A cysteine near the start of a helix is the landmark of this site on the target, a bacterial thioredoxin-dependent peroxiredoxin, which uses it to reduce peroxides.

Target sequence: MLETNTPFPDFSLPGQDGKIHTLADYAGKWLVLYFYPRDNTSGCSLEASSFAGLIKKYSAKNTEVVGISADSVASHAKFAAKLELPFTLLSDEAHTLLEKTGVWQKKKMAGNEYMGIVRSTCIVDPKGMVRAAWTKVKVDGHAEAVLEKLHELQG

The starting design was a 91-residue minibinder: RTFREVRRIIREIKRIVRRHLPEQYEAFEQDFQEFLRENGIPNADDLNIDDFSPSELASVLEEFIDEFLDYMEKPLGGDPAYAEIMDLISQ

This is the structural model for those sequences.
Amino acid sequence: MLETNTPFPDFSLPGQDGKIHTLADYAGKWLVLYFYPRDNTSGCSLEASSFAGLIKKYSAKNTEVVGISADSVASHAKFAAKLELPFTLLSDEAHTLLEKTGVWQKKKMAGNEYMGIVRSTCIVDPKGMVRAAWTKVKVDGHAEAVLEKLHELQG
Amino acid sequence: RTFREVRRIIREIKRIVRRHLPEQYEAFEQDFQEFLRENGIPNADDLNIDDFSPSELASVLEEFIDEFLDYMEKPLGGDPAYAEIMDLISQ
């Protein structure tokens, strides 16, 4: 579970470009990290497009947006190209960051249990500290709400 | 997608699950109702009430569809039910 005023966990994960990204790569900038269940579903596509539609406003606030799921680099590359996403999607196939953040949880469907990502978002400040977190995110209006919270935190 | 379209897709998913996965249908329906309650919708029959915006209801139903697909990907990848649901959603 992401908790405000705690350090965001370190990570070393590939983006859709095949290059490794670390938390340190974002030092000095604000970081919006959103965790989504899987590429190419309509909810995850809407969430990605919603953040993409606000990217200039995030950039104006010295802020990077980064998406994270357990899908492969190849899947992320296709997903990002299809939607023309202007930000990084990190691949966490081993679930290491997903487990450290507590977003990888037991879920239930049709009487069966399985492991999956609970849709979540956090804001990390330039020093690597968690400043806001959302869990069980509803996509409608979310990217705008995160932008408003970012403004409040910077303000 | 509109709320009417997403509601129709949910109805078709239920029909597909009932036909291909009859032993799981009752548990599927219970999980759908629980999902709605967790998102502030106490009864599936209330999906038409004016207390919720159409876009909010559509978003909740889309999220359920995504969760169901996430569950189905590995165990049911070659199953006719999965194929039919993927075809519905790709429209």

All structures and binding effects here came from computation, not experiment. Each trial mutated the best design so far, called the reference. The first reference, the starting design, could not be placed reliably on the target.

Trial 1 introduced Q24M/E56F/E67L into binder helices 2 and 3, where no contacts could yet be assigned. This variant's predicted hold on the target was weaker. Trading polar residues for hydrophobic ones left the pose uncertain, and the mutations were dropped.

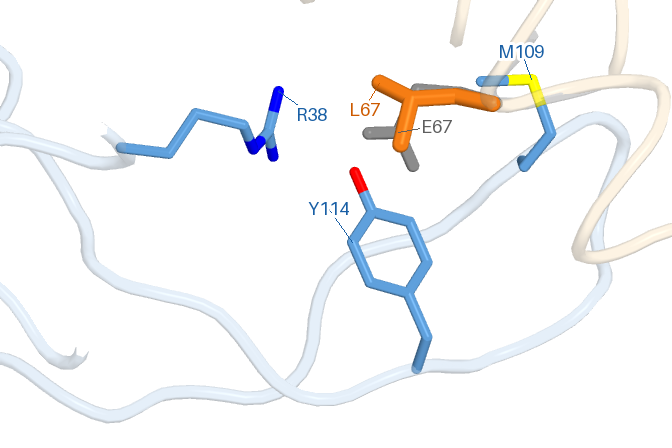
E67L near target Arg38, Met109 and Tyr114, with the old binder overlaid on the new pose (old side chain gray, new orange, target residues blue). Each close-up shows one of several predicted models, with close polar atoms joined by dashes; a bond that most other predictions lack is treated as absent in the text.

Trial 2 looked at D66T/E67L, replacing neighboring helix 3 acids with no known partners. The prediction was reduced binding. Again there was no dependable pose to explain why, and the reference stood.

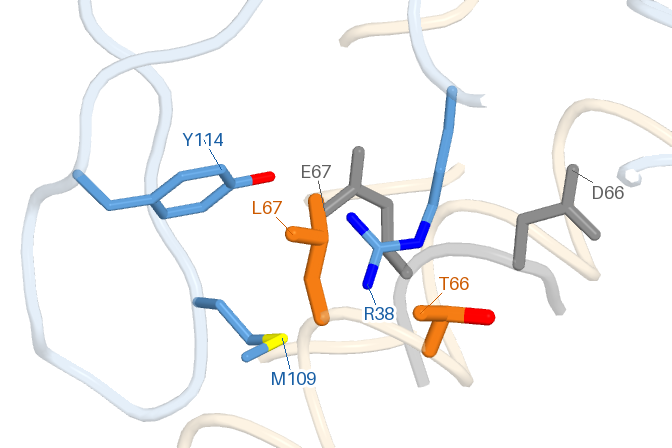
D66T/E67L near target Arg38, Met109 and Tyr114, with the old binder overlaid on the new pose.

Trial 3 tried Q24M/F64I/L69K, changing a helix 2 glutamine and two hydrophobic helix 3 residues, all without assignable contacts. These mutations weakened predicted binding and were discarded. The placement remained too uncertain to suggest a cause.

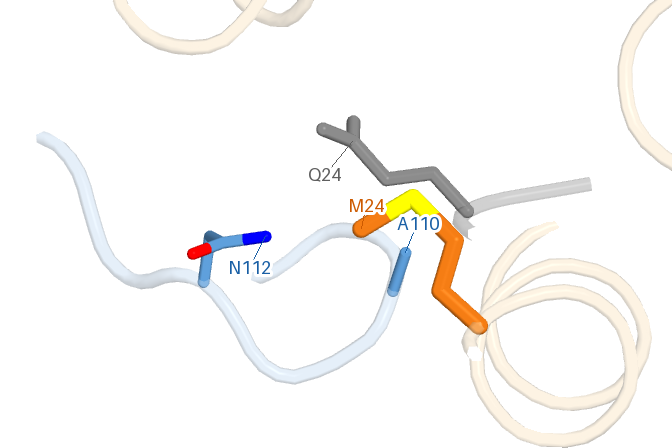
Q24M near target Ala110 and Asn112.

Trial 4, E63Q/E73A, removed two helix 3 glutamates whose partners were likewise unknown. It made predicted binding far stronger and became the reference. A credible pose appeared: binder Gln63 hydrogen-bonded to the backbone of target Val137 and Val139 and lay against Lys138 and Val139, while binder Ala73 rested on target Arg38. An amide can donate hydrogen bonds to backbone as a carboxylate cannot, which may have helped, though neither mutation was tested alone.

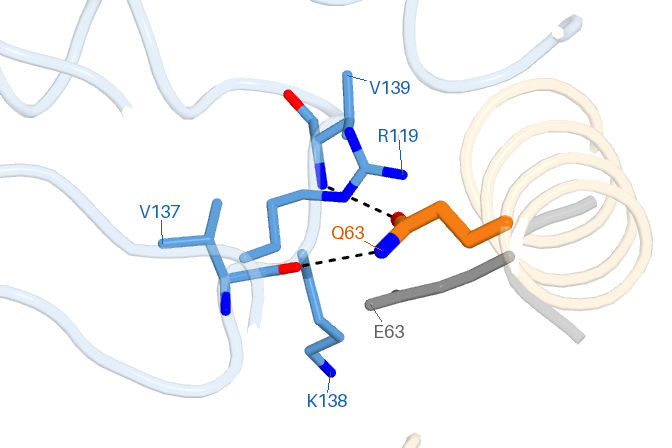
E63Q with target Arg119, Val137, Lys138 and Val139.

Trial 5 was D31Y/S55Y. Binder Asp31, in helix 2, had touched target Met109 and hydrogen-bonded to the Ala110 backbone, and binder Ser55, in helix 3, had bonded to target Asp140. Compared with the reference, the variant showed a large loss of predicted affinity and was rejected. Its pose became uncertain, perhaps because bulky rings could not reproduce those close polar contacts.

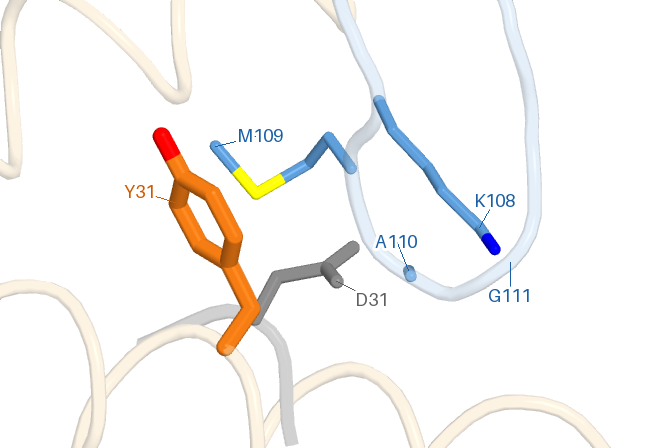
D31Y beside target Lys108, Met109, Ala110 and Gly111.

Trial 6 made E62D/L69F in helix 3, where Glu62 had rested on target Ser42 and Leu69 on target Thr41. When introduced, the pair badly impaired modelled binding and was dropped. No reliable pose remained. A shorter acid or a larger hydrophobic group may have fitted poorly against the stretch leading into target Cys44.

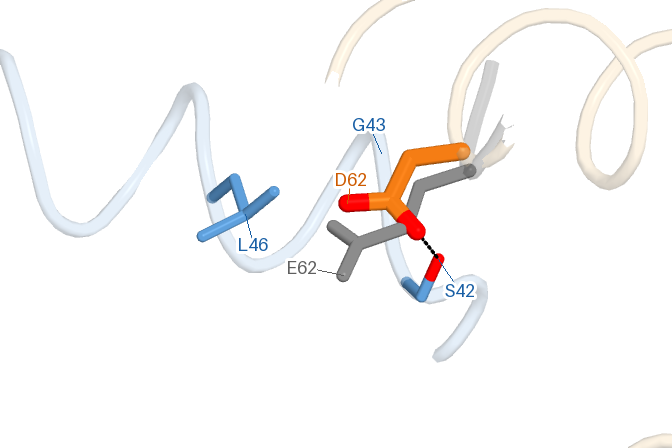
E62D with target Ser42, Gly43 and Leu46.

Trial 7, E67Q/D70S, neutralized two helix 3 acids. Glu67 had formed a salt bridge with target Lys107 and a backbone hydrogen bond to target Tyr114, while Asp70 had touched target Pro37 and paired with target Arg38. In this variant the predicted hold was far weaker, so the reference stayed. The pose was no longer trustworthy, suggesting that these basic target residues needed at least one of the acids.

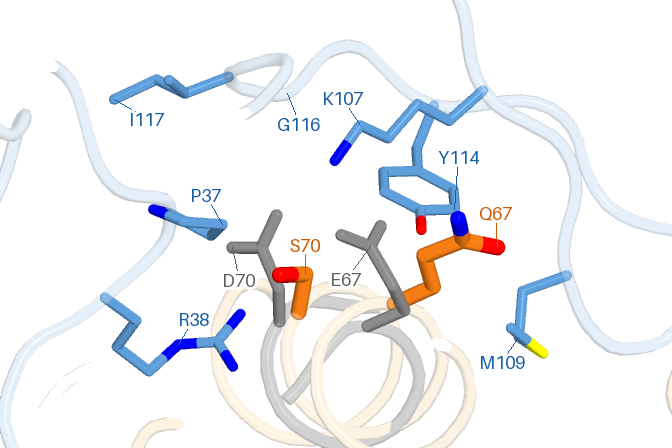
E67Q/D70S among target Pro37, Arg38, Lys107 and Tyr114.

Trial 8 examined E62F/A83D. Binder Glu62 had contacted target Ser42, while Ala83, in helix 4, had no consistent partner. The prediction was enhanced binding, and both were carried forward. Phe62 still lay on target Ser42, Asp83 stayed unengaged, and binder Phe28 lost contact with target Ala110. The contacts did not explain the gain, although removing a charge at 62 might have made burial cheaper.

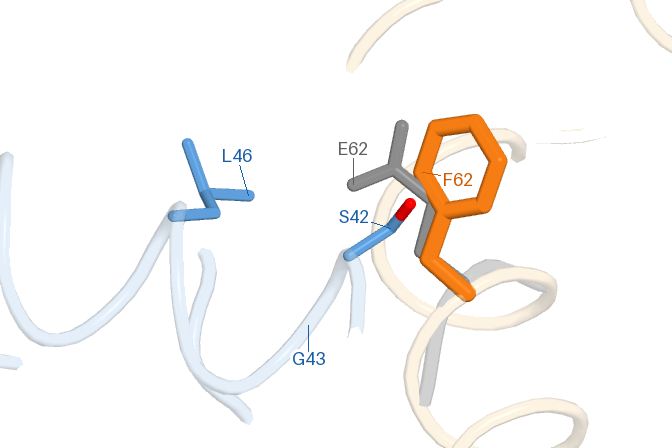
E62F with target Ser42, Gly43 and Leu46.

Trial 9 put E56M/F62Q into helix 3, where Glu56 had formed a salt bridge with target Lys138 and Phe62 had touched target Ser42. The pair left predicted binding about as it was and was not kept. Met56 only grazed target Asp140, and Gln62 retained the serine contact. Apparently neither that salt bridge nor an aromatic ring at 62 was essential.

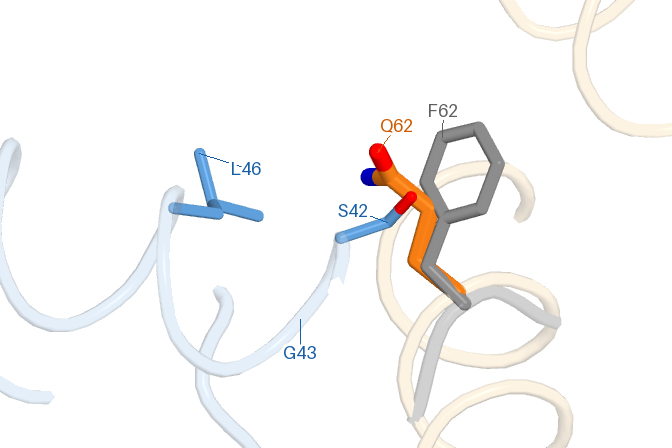
F62Q with target Ser42, Gly43 and Leu46.

Trial 10 was S59I/Q63W, also in helix 3. Ser59 had hydrogen-bonded to the target backbone at Asp140, and Gln63 at Val137 and Val139. The mutations made predicted binding far weaker and were rejected. Ile59 had no stable contact, and Trp63 merely leaned on target Lys138. New contacts from binder Asn39 to target Lys138, and from binder Phe62 to target Gly43 and Leu46, seemingly could not replace the lost bonds to backbone.

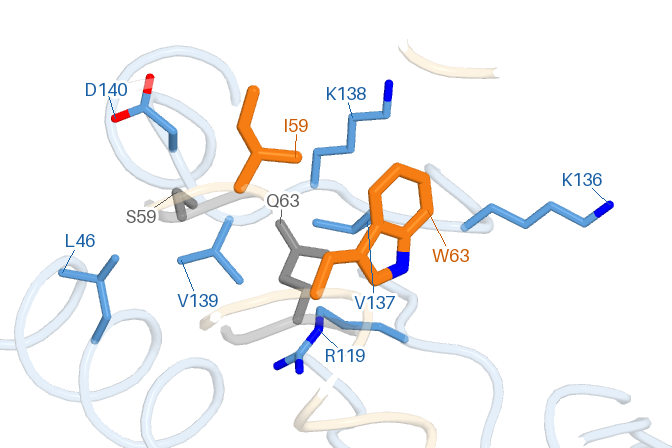
S59I/Q63W with target Leu46, Arg119 and Lys136 through Asp140.

Trial 11 tested E56T/D66S. Binder Glu56 had paired with target Lys138. Binder Asp66 had hydrogen-bonded to target Thr41 and the backbone of Ser42, Gly43 and Cys44, and formed a salt bridge with target Arg119. Against the reference, the variant gained predicted affinity and replaced it.

Ser66 kept those hydrogen bonds without the salt bridge, and Thr56 just brushed target Asp140. Binder Ser59 gained a hydrogen bond to Asp140, and the binder's Phe62 backbone bonded to target Ser42 and Gly43. Binder Gln63 lost its packing against target Lys138, and Glu67 its backbone bond to target Tyr114. A small hydroxyl may have satisfied the cysteine pocket without burying a charge, but E56T could share the credit.

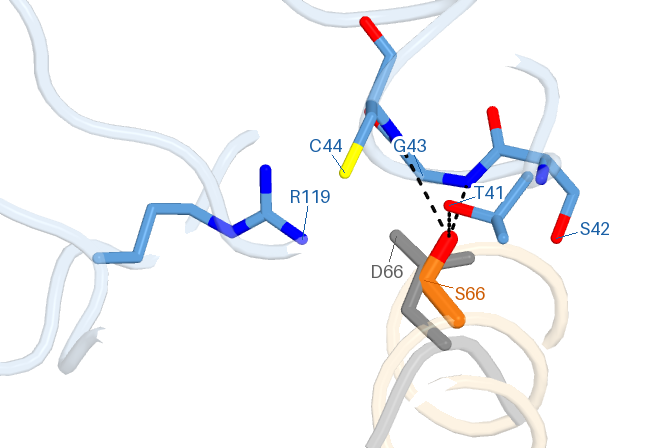
D66S with target Thr41, Ser42, Gly43, Cys44 and Arg119.

Trial 12 was N39Y/Y71F. Asn39, in helix 2, had touched target Lys138. Tyr71, in helix 3, had nestled against target Met109, Asn112 and Tyr114, hydrogen-bonding to Asn112. Introducing the pair had essentially no effect on computed binding, and it was not retained. Both new rings kept the earlier packing, so the hydroxyl at 71 looked dispensable.

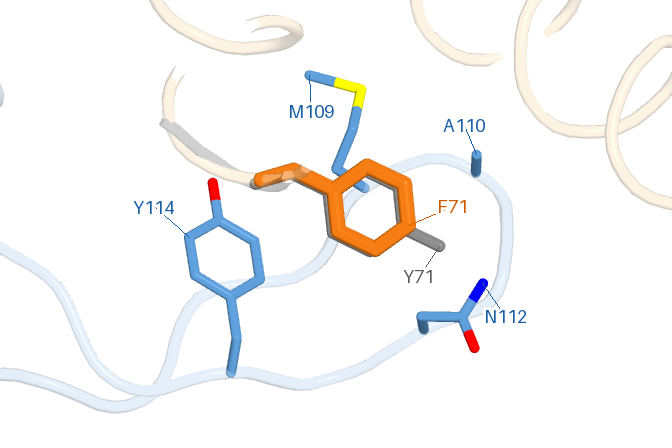
Y71F with target Met109, Ala110, Asn112 and Tyr114.

Trial 13 combined N39Y/E67D. Binder Asn39 had lain against target Lys138, and binder Glu67 had by now bridged target Lys107 and Arg119. The variant's predicted hold was far weaker, and it was discarded. It could no longer be placed reliably. Since N39Y had just been tolerated, E67D was the likelier cause: aspartate keeps the charge but is one methylene shorter, and may not have reached its partners.

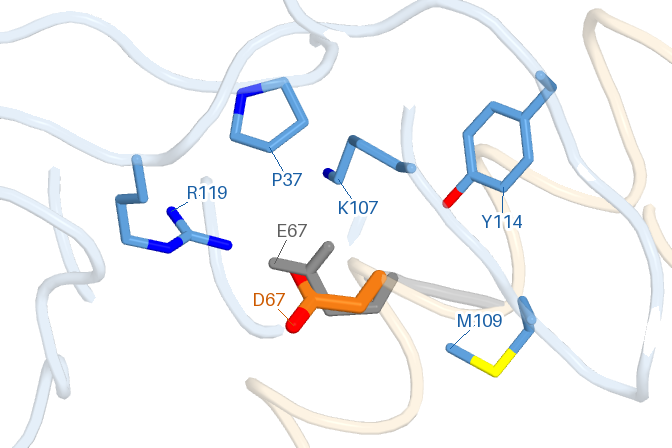
E67D with target Pro37, Lys107, Met109, Tyr114 and Arg119.

Trial 14 looked at Y71F/P75A/M86N. Binder Tyr71 had contacted target Met109, Asn112 and Tyr114, Pro75 in helix 3 had no regular partner, and Met86 in helix 4 had touched target Asn40. The prediction was enhanced binding, making this the reference.

Phe71 lost the hydrogen bond to target Asn112 but extended its packing to Ala110, Ala75 skimmed target Tyr114, and Asn86 hydrogen-bonded to the target's Asn40 backbone. Binder Gln24 also reached target Ala110. Binder Asp70 settled against target Arg38 and lost a salt bridge to target Lys107, while binder Lys74 approached the like-charged Arg38. As Y71F had brought no gain alongside N39Y, the new bond at 86 or the removal of a helix-straining proline seemed likelier explanations, though neither was isolated.

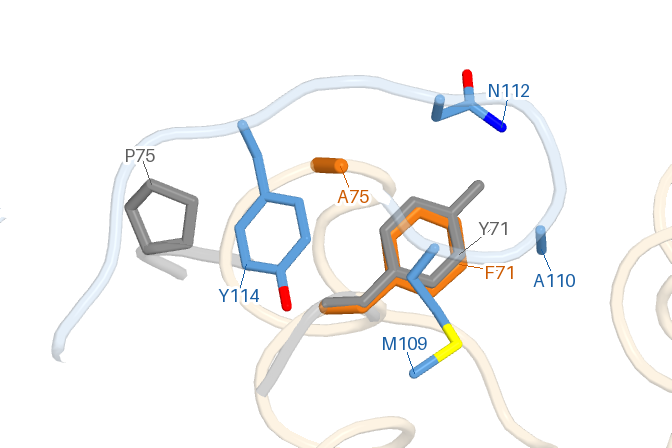
Y71F/P75A with target Met109, Ala110, Asn112 and Tyr114.

Trial 15 placed A58E/S59I in helix 3, where Ala58 had no lasting contact and Ser59 had rested on target Asp140. These mutations left predicted binding much the same and were not adopted. Glu58 found no partner, Ile59 touched target Leu46 and Asp140, and binder Phe62 also reached Leu46. This tolerance of isoleucine pointed to Q63W as the problem in trial 10, albeit in a different background.

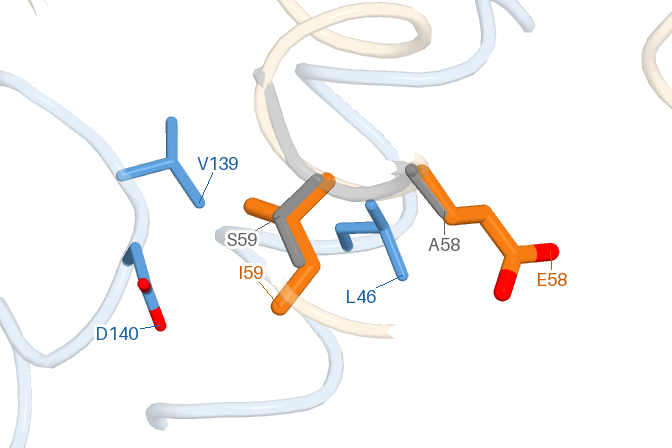
A58E/S59I with target Leu46, Val139 and Asp140.

Trial 16 was A27G/N39Y/I89A. In helix 2, Ala27 had touched target Ala110 and Asn39 target Lys138, while Ile89 in helix 4 had touched target Ser42. The set made predicted binding no different to speak of, so the reference stood. Tyr39 kept its contact, Gly27 and Ala89 scarcely reached their partners, and binder Tyr82 lost a hydrogen bond to target Arg38. Those contacts appeared to be secondary.

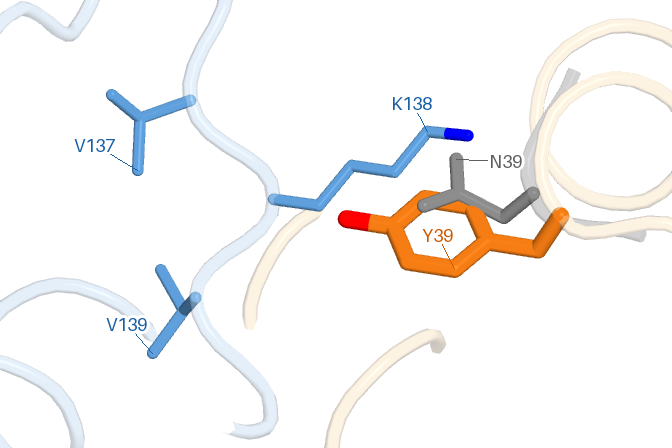
N39Y with target Val137, Lys138 and Val139.

Trial 17 tried Q30R/S59A. Gln30, in helix 2, had no persistent contact, and binder Ser59 had lain on target Asp140. Relative to the reference, the variant showed essentially no change in predicted affinity and was set aside. Arg30 stayed unengaged and Ala59 kept the packing, suggesting that 59 needed no hydroxyl.

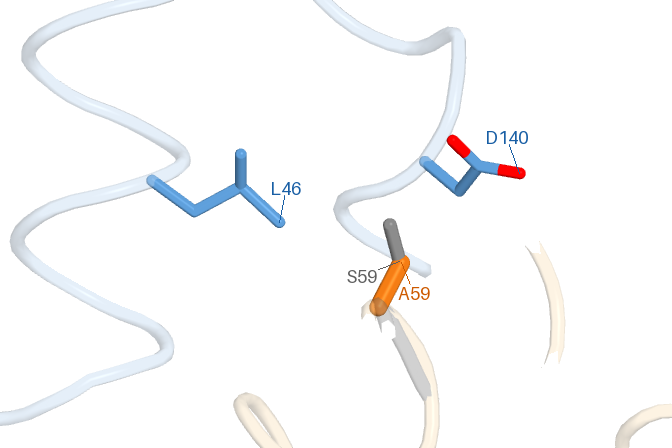
S59A with target Leu46 and Asp140.

Trial 18 made S66L/L69Y. Binder Ser66 had hydrogen-bonded to target Thr41 and the Ser42 to Cys44 backbone, and binder Leu69 had sat against Thr41. When introduced, the mutations severely impaired predicted binding and were rejected. No credible pose survived. Leucine cannot make serine's side-chain hydrogen bonds, and an aromatic at 69 had also accompanied the loss in trial 6, so either could have been responsible.

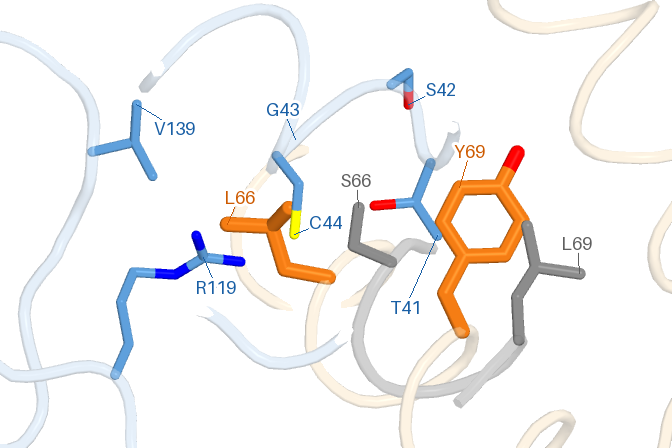
S66L/L69Y with target Thr41 through Cys44, Arg119 and Val139.

The best design was therefore that of trial 14, carrying E56T/E62F/E63Q/D66S/Y71F/E73A/P75A/A83D/M86N. It had a confidently modelled interface and far better predicted binding than the start.

Its sequence: RTFREVRRIIREIKRIVRRHLPEQYEAFEQDFQEFLRENGIPNADDLNIDDFSPSTLASVLFQFISEFLDFMAKALGGDPAYDEINDLISQ

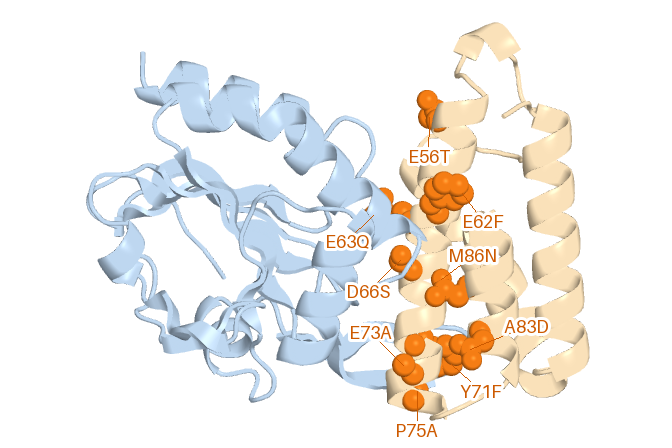
The whole final complex, with the target pale blue, the binder pale orange and side chains that differ from the start as orange spheres.

Overall, the predictions favored an interface carried by binder helix 3: a small hydrogen-bonding serine at 66 for the pocket at target Cys44, glutamine at 63 for the target backbone at Val137 and Val139, and a full-length glutamate at 67 for target Lys107 and Arg119. Around these, they favored an uncharged residue at 62, leucine at 69, Asp70 and Ala73 against target Arg38, and an aromatic at 71 against target Met109 and Tyr114. Binder Asp31 and Asn86 added short polar side chains that bonded to target backbone, while binder positions 27, 30, 39, 56, 58, 59 and 89 tolerated the changes tried.

Because mutations came in groups, these assignments remain inferences. With that caveat, the predictions argued against bulky replacements at binder 31, 55, 63 and 66, aromatics at 69, shortening Glu67, and neutralizing 67 and 70 together.